The target is chorismate mutase: MSETPNPEEMSLEELRREIEDIDREIVELIARRTYVADTVAAVKDERDLPTTDEGQEERVMERAGENAEQFDVDANLVKAIFRLLIELNKVEQRESR

The starting antibody Fv, numbered sequentially along each chain, is: VH: EVQLQQSGAELVKAGASVKLSCPASGLTFRIDIAHWVKQRPEQGLEWIGRIILYKRKTKFDPKFQGKATITADTSSNTAYLQLSSLTSEDTAVYYCARMSLLALKYWGQGTTLTVSS VL: DIQMTQSSSSFSVSLGDRVTITCKATEDINDQLAWYQQKPGSAPRLLISGADTLETGVPSRFSGSGSGKDYTLSITSLQTEDVATYYCQQYKGVVFTFGGGTKLEIK

Modelled complex:
């Protein structure tokens, strides 16, 4: 069973719908990532641990670049996206505390 | 359910080439990357390379450069491994595998290649 | 490229034992490590990814740990069906590499 057709076999309308679906999924994943980050912060508070870890941020950025290369996507652009995701987390953590 | 159904056993003469196939079904298609792994008799696993199916972009372990070619047919969701200039060192079981979150989660049953002189 | 070393090629074990298999990388692989089980005549089976994340359907007696360059697979209370060869594999680099394997044998 093919759950996702080859894009080369799709009509223009099907391709546009596919992009719309992908865009929704990206936003859903950003929201999920934010929820997970909030949960990590809550766990750290319960254990009296620091909430910010600059070493961890560097590991996230390095991993983003490495993963981009594995999927053959521009690593610098993907890292730029992840930098924005990290900044989003910081804004939400400030507002939560 | 994901299934990788590899082509059947091959007996091929030294110096010839062979092309092994690995059609897959049941995949949840976001980014599909097929991998090939070699295992000589009573030896460990050796990663050969991979292909990103719809981009047809490949990467190989340097020791398989010039020996192995990996191609794909996206319409049939099939990855291929071609081995050239066969020698007795190429006698092995060849596995195809597909990723989930970068780990090799789905494996074919393996194709036995025997190279005869 | 990143090389993976499993220091022991085989262990003689008894049922019920706690078994620990080690794997060392030539550089920090940032927990991008998988463990596979392979029985004779069968394809490898993914047990653990991300160094410590158990795949669905893998018995809880299996666990993974480690960081940086040094990783372990542990089996608590060894069962007969656990007699197999175990491989570690890094996926930090675009070129994947396996360890040499560790075979468990019942004594």
């Amino acid at each position: 069973m093919s759950e996702t057709p080859n894009p080369e076999e799709m009509s223009l309308e099907e391709l546009r719908r596919e992009i719309e679906d992908i865009d929704r999924e990206i936003v859903e994943l950003i929201a999920r990532r934010t929820y997970v980050a909030d949960t990590v912060a809550a766990v750290k508070d319960e254990r009296d641990l620091p909430t910010t870890d600059e070493g961890q941020e560097e590991r996230v950025m390095e991993r983003a670049g490495e993963n981009a290369e594995q999927f053959d996507v521009d690593a610098n652009l993907v890292k730029a996206i992840f930098r924005l995701l990290i900044e989003l987390n910081k804004v939400e953590q400030r507002e939560s505390r | 359910e994901v299934q990788l159904q590899q082509s059947g056993a091959e007996l091929v003469k030294a110096g010839a080439s062979v092309k092994l196939s690995c059609p897959a079904s049941g995949l949840t298609f976001r980014i599909d990357i097929a991998h090939w792994v070699k295992q000589r008799p009573e030896q460990g696993l050796e990663w050969i390379g991979r292909i990103i199916l719809y981009k047809r972009k490949t990467k190989f372990d340097p020791k398989f450069q010039g020996k192995a070619t990996i191609t794909a047919d996206t319409s049939s969701n099939t990855a291929y491994l071609q081995l050239s200039s066969l020698t007795s060192e190429d006698t092995a079981v060849y596995y195809c595998a597909r990723m989930s979150l970068l780990a090799l989660k789905y494996w074919g049953q393996g194709t036995t290649l025997t190279v005869s002189s | 490229d990143i090389q993976m070393t499993q220091s022991s090629s085989s262990f003689s074990v008894s049922l019920g034992d706690r078994v620990t298999i080690t794997c060392k990388a030539t550089e920090d692989i940032n927990d991008q490590l998988a463990w596979y089980q392979q029985k004779p005549g069968s394809a490898p089976r993914l047990l653990i990814s991300g160094a410590d994340t158990l795949e669905t359907g893998v018995p809880s007696r299996f666990s993974g740990s480690g960081s940086g360059k040094d990783y372990t697979l542990s089996i608590t209370s060894l069962q007969t069906e656990d007699v197999a060869t175990y491989y570690c594999q890094q996926y930090k680099g675009v070129v994947f590499t396996f360890g040499g394997g560790t075979k468990l044998e019942i004594k």

All the structures and changes in binding described here come from computation, not from measurement.

What happens with heavy-chain I33N? The substitution is predicted to weaken binding, so the starting design remains the incumbent, the best design so far. It replaces a hydrophobic side chain in CDR-H1 with a polar amide. Neither design can be placed reliably on the target, so no particular contact can be blamed.

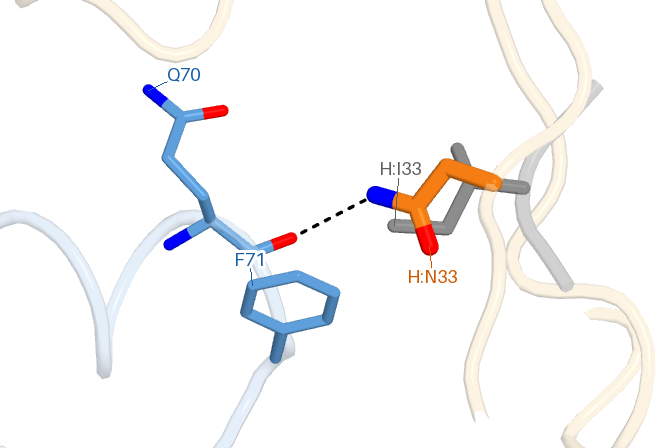
Heavy-chain I33N is shown with target Gln70 and Phe71, with the old side chain in gray, the new one in orange and target residues in blue. The close-ups each come from a single predicted structure, whose polar contacts are dashed; a bond that most other predictions lack is treated as absent in the text.

How does light-chain F96M compare with the start? Predicted binding is about the same, and the incumbent stays. This CDR-L3 position remains hydrophobic, trading an aromatic ring for a flexible chain. With both poses uncertain, the result says little about what the position needs.

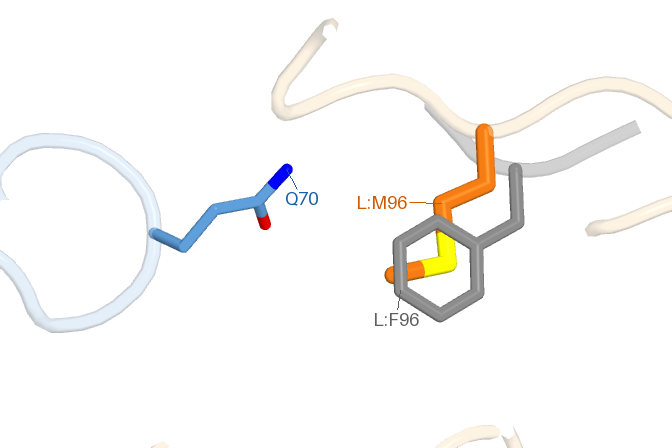
Light-chain F96M is shown with target Gln70.

What about heavy-chain K55R + light-chain K92I? This design is expected to be a weaker binder and is set aside. The first substitution keeps a positive charge in CDR-H2, while the second removes one from CDR-L3. There is still no trustworthy pose, and their effects cannot be separated.

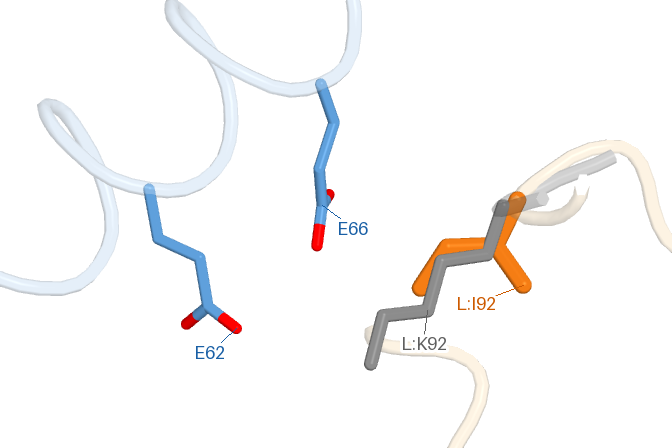
Light-chain K92I is shown with target Glu62 and Glu66.

What follows from heavy-chain G26K + light-chain G93R? The pair is predicted to strengthen binding and becomes the incumbent. A defined pose now emerges: heavy-chain Lys26 in CDR-H1 hydrogen-bonds to target Glu3, and light-chain Arg93 in CDR-L3 to target Gln70, each through its own backbone. Replacing flexible glycines may steady the loops, and positive charge may suit this acidic target, but neither substitution can be credited alone.

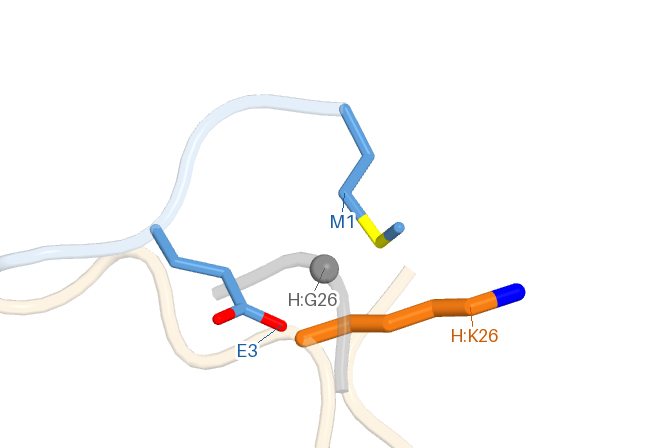
Heavy-chain G26K is shown with target Met1 and Glu3.

How does the incumbent respond to heavy-chain L27Q + L102E? Binding is predicted to weaken, and both are dropped. Heavy-chain Leu27 only grazes target Ser2, Glu3 and Thr4, whereas heavy-chain Leu102 in CDR-H3 rests against target Asn67, Gln70 and Phe71. The variant has no dependable pose. A charged glutamate beside the phenylalanine ring is a plausible cause, though the glutamine could also contribute.

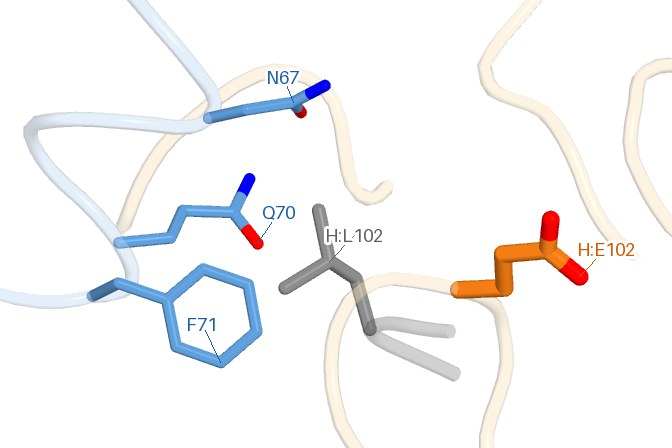
Heavy-chain L102E is shown with target Asn67, Gln70 and Phe71.

What does heavy-chain I31T do? It gives what is expected to be a weaker binder, so the isoleucine stays. In the incumbent, this CDR-H1 side chain lies against target Phe71; with threonine, the pose becomes uncertain. Threonine is also branched, but smaller and more polar, which suggests that the ring prefers a fully hydrophobic neighbor.

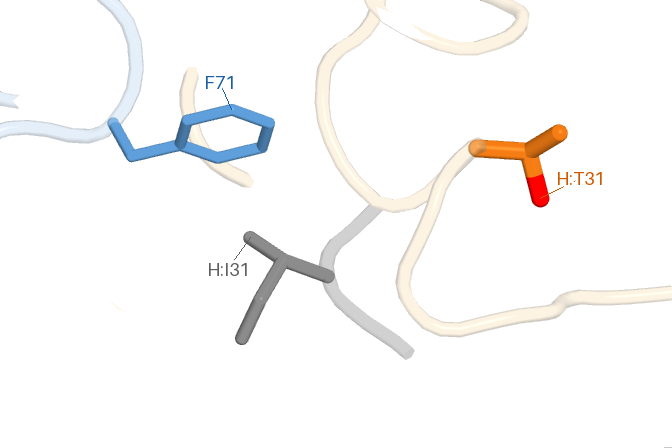
Heavy-chain I31T is shown with target Phe71, with the variant overlaid on the incumbent's pose.

And light-chain V95I? This design is expected to be a stronger binder and takes over as the incumbent. Neither valine nor isoleucine at this CDR-L3 position makes lasting contact with the target, so the contacts do not explain the gain. The extra carbon might help support the loop.

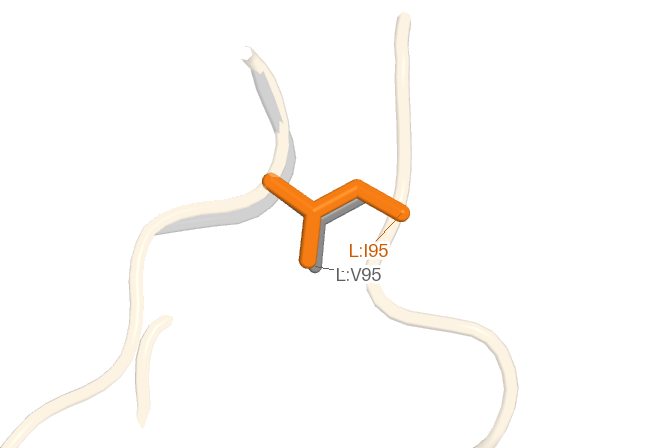
Light-chain V95I is shown, with no target residue near enough to draw.

What comes of heavy-chain I52K + light-chain K92I? Together they are predicted to weaken binding greatly, and neither is kept. In the incumbent, heavy-chain Ile52 in CDR-H2 sits against target Phe71 and Asp72. Light-chain Lys92 lies along target Glu66 and forms salt bridges with it and Glu62. The variant, which has no reliable pose, puts a charge at a hydrophobic contact and removes one from an acidic patch. Either could be costly.

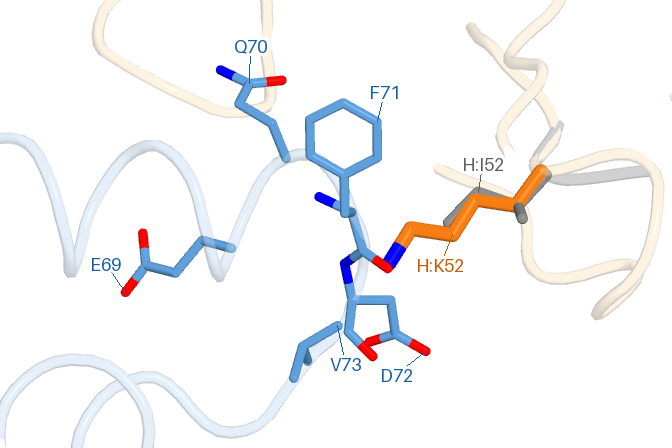
Heavy-chain I52K is shown with target Glu69, Gln70, Phe71, Asp72 and Val73, with the variant overlaid on the incumbent's pose.

How does heavy-chain K55R fare on its own? It is predicted to weaken binding, leaving the incumbent in place. The lysine forms a salt bridge with target Asp72 and a hydrogen bond to that residue's backbone. Arginine keeps the salt bridge but loses the hydrogen bond, while heavy-chain Thr74 gains one to target Asn6. Charge alone seems insufficient here: lysine's compact tip may fit better than arginine's broad, flat one.

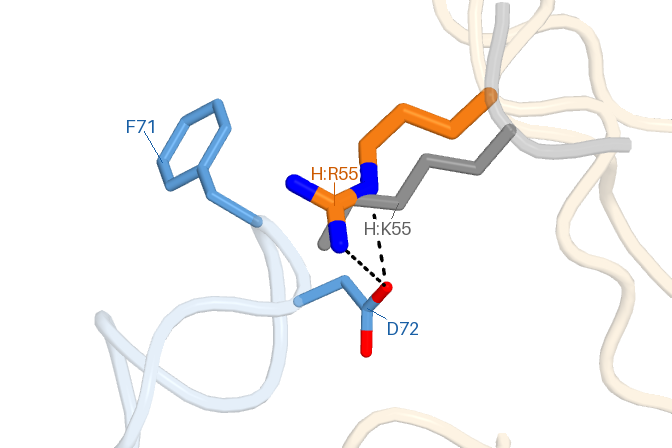
Heavy-chain K55R is shown with target Phe71 and Asp72.

What is the effect of heavy-chain I52T? The design is expected to be a much weaker binder and is not carried forward. Isoleucine's contacts with target Phe71 and Asp72 give way to an uncertain pose. Because this substitution comes alone, it shows that the position matters in its own right, probably through the size and hydrophobic surface of its side chain.

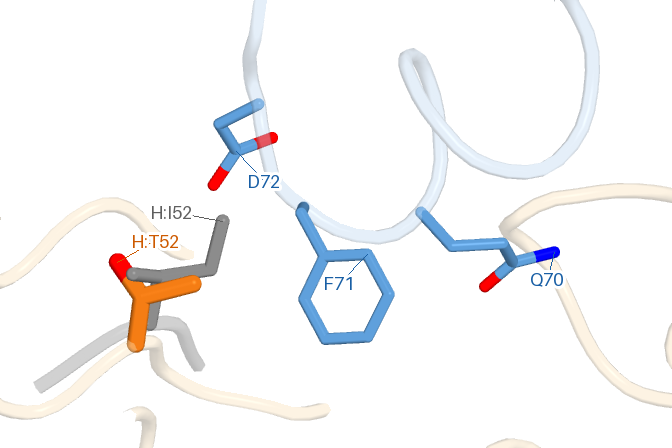
Heavy-chain I52T is shown with target Gln70, Phe71 and Asp72.

Where does heavy-chain F29L + heavy-chain S100Y + light-chain F96W lead? The combination is predicted to strengthen binding, and all three enter the incumbent. Light-chain Phe96 only brushes target Gln70, but tryptophan, with its larger ring and NH donor, presses against it and forms a hydrogen bond. Heavy-chain position 29 in CDR-H1 still just grazes target Thr4, and heavy-chain position 100 in CDR-H3 has no persistent target contact before or after.

Elsewhere, heavy-chain Met99 gains contact with target Phe71, heavy-chain Leu102 settles against target Asn67, and heavy-chain Thr74 hydrogen-bonds to target Asn6. Light-chain Val94 loses contact with target Gln70. The tryptophan offers the most visible explanation, but it is not tested alone, and its companions may act indirectly.

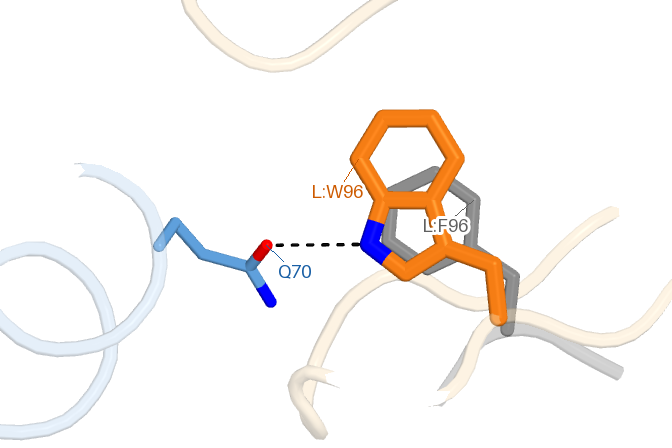
Light-chain F96W is shown with target Gln70.

What does light-chain Y91N bring? Predicted binding is essentially unchanged, and the tyrosine is retained. Both residues at this CDR-L3 position hydrogen-bond to target Gln70 through their own backbone, which may be why the ring is dispensable. Light-chain Asn30 gains a hydrogen bond to the backbone of target Arg59, and light-chain Arg93 a salt bridge with target Glu66, without a net benefit.

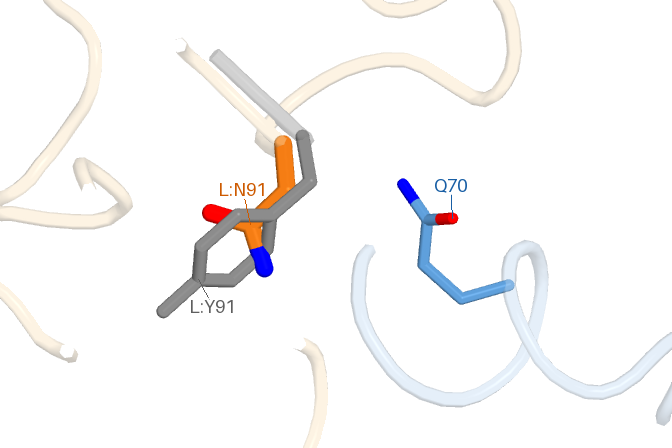
Light-chain Y91N is shown with target Gln70.

How do heavy-chain I52Y + light-chain W96K perform together? A much weaker binder is expected, so the incumbent stands. Tyrosine touches target Asp72, as isoleucine does. Lysine keeps a hydrogen bond to target Gln70 but lacks tryptophan's close fit against it, and heavy-chain Leu102 loses contact with target Asn67.

There are gains too: heavy-chain Lys55 leans on target Asp72, and light-chain Lys92 adds a salt bridge with target Glu62 and a hydrogen bond from its backbone to target Gln70. These apparently fail to compensate. The tyrosine's bulk, the missing tryptophan ring or both may be responsible.

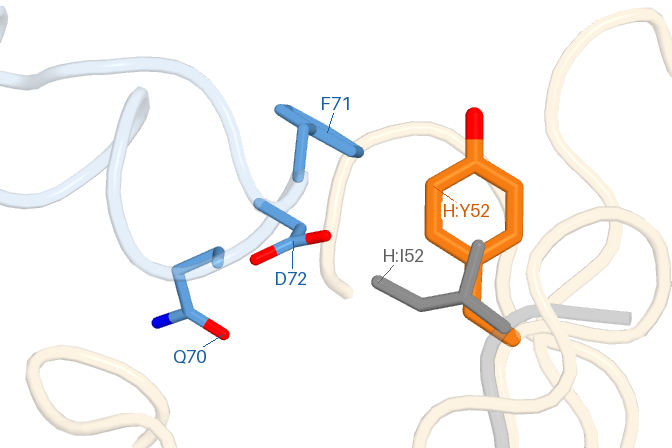
Heavy-chain I52Y is shown with target Gln70, Phe71 and Asp72.

What happens with heavy-chain R56F? The design is expected to bind about as well as the incumbent, which stays. Arginine at this CDR-H2 position forms a salt bridge with target Glu8, while phenylalanine makes no stable target contact. Meanwhile, heavy-chain Lys26 gains a hydrogen bond from its backbone to target Glu3, and light-chain Lys92 a salt bridge with target Glu62. The lost bridge may be worth little, or these gains may offset it.

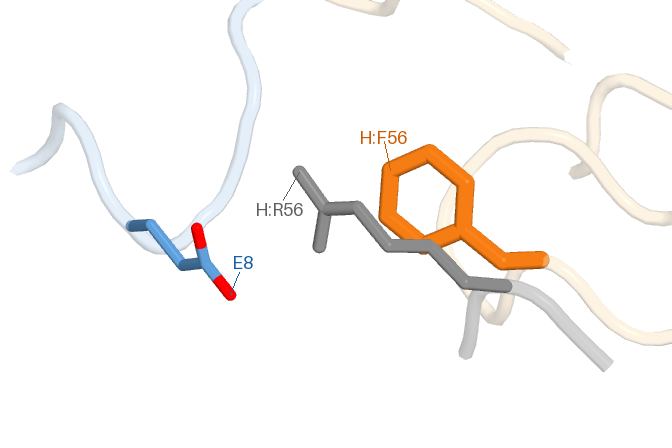
Heavy-chain R56F is shown with target Glu8.

What about heavy-chain Y54H? The substitution is predicted to strengthen binding, making this design the incumbent. The tyrosine in CDR-H2 only skims target Glu8, and the smaller histidine has no sustained target contact. Hydrogen bonds appear between the heavy-chain Lys26 backbone and target Glu3, and between light-chain Asn30 and the target Arg59 backbone, while that between heavy-chain Thr74 and target Asn6 disappears. The benefit may be indirect, but similar gains accompany designs with no predicted improvement, so the contacts leave it largely unexplained.

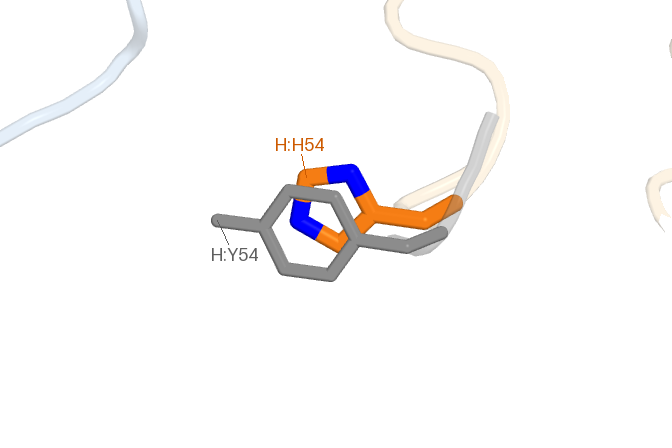
Heavy-chain Y54H is shown, with no target residue near enough to draw.

How does heavy-chain I52L turn out? It is predicted to weaken binding, and isoleucine is kept. Both isomers touch target Asp72, so the visible differences lie in CDR-H1. Heavy-chain Thr28 gains contact with target Glu3, but the backbone of heavy-chain Lys26 loses its hydrogen bond to target Glu3, and those of heavy-chain Leu27 and Thr28 lose theirs to target Thr4. Taken with the other variants here, this suggests that isoleucine's exact shape matters, perhaps in positioning the neighboring loop.

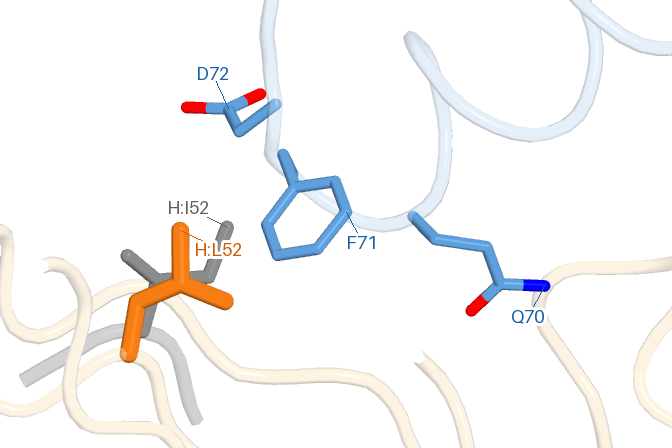
Heavy-chain I52L is shown with target Gln70, Phe71 and Asp72.

The best design overall carries heavy-chain G26K + F29L + Y54H + S100Y and light-chain G93R + V95I + F96W. It is expected to be a much stronger binder than the start, although confidence in its modelled interface is only moderate.

Its sequences are: VH: EVQLQQSGAELVKAGASVKLSCPASKLTLRIDIAHWVKQRPEQGLEWIGRIILHKRKTKFDPKFQGKATITADTSSNTAYLQLSSLTSEDTAVYYCARMYLLALKYWGQGTTLTVSS VL: DIQMTQSSSSFSVSLGDRVTITCKATEDINDQLAWYQQKPGSAPRLLISGADTLETGVPSRFSGSGSGKDYTLSITSLQTEDVATYYCQQYKRVIWTFGGGTKLEIK

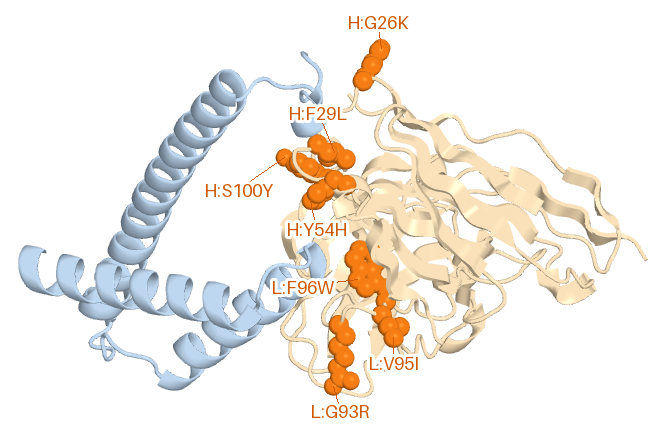
The whole final complex is shown with the target in pale blue, the binder in pale orange and the side chains that differ from the start as orange spheres.

The predictions favor a binder centered on target Gln70, Phe71 and Asp72. Phe71 calls for hydrophobic neighbors, supplied by heavy-chain Ile31, Ile33, Met99 and Leu102. Beside Asp72, the predictions favor isoleucine at heavy-chain position 52 and lysine at 55, with heavy-chain Lys57 adding a salt bridge. Gln70 takes hydrogen bonds from the backbones of light-chain Tyr91 and Arg93, and appears well suited to the ring and donor of light-chain Trp96.

Around this center, the model pairs opposite charges: light-chain Lys92 with target Glu62 and Glu66, light-chain Asp28 with target Arg59, and heavy-chain Arg30 with target Glu25. Light-chain Asn30 and Gln32 offer polar amides to target Arg59 and Asn67, respectively, while the backbone of heavy-chain residues 26 to 29 holds target Glu3 and Thr4. Away from direct contact, light-chain Ile95 and heavy-chain His54 are favored, for reasons that remain unclear.

The predictions argue against polar or charged replacements for the hydrophobic residues around target Phe71, and against assuming that a similar side chain will serve: even leucine for heavy-chain Ile52 or arginine for heavy-chain Lys55 is predicted to weaken binding.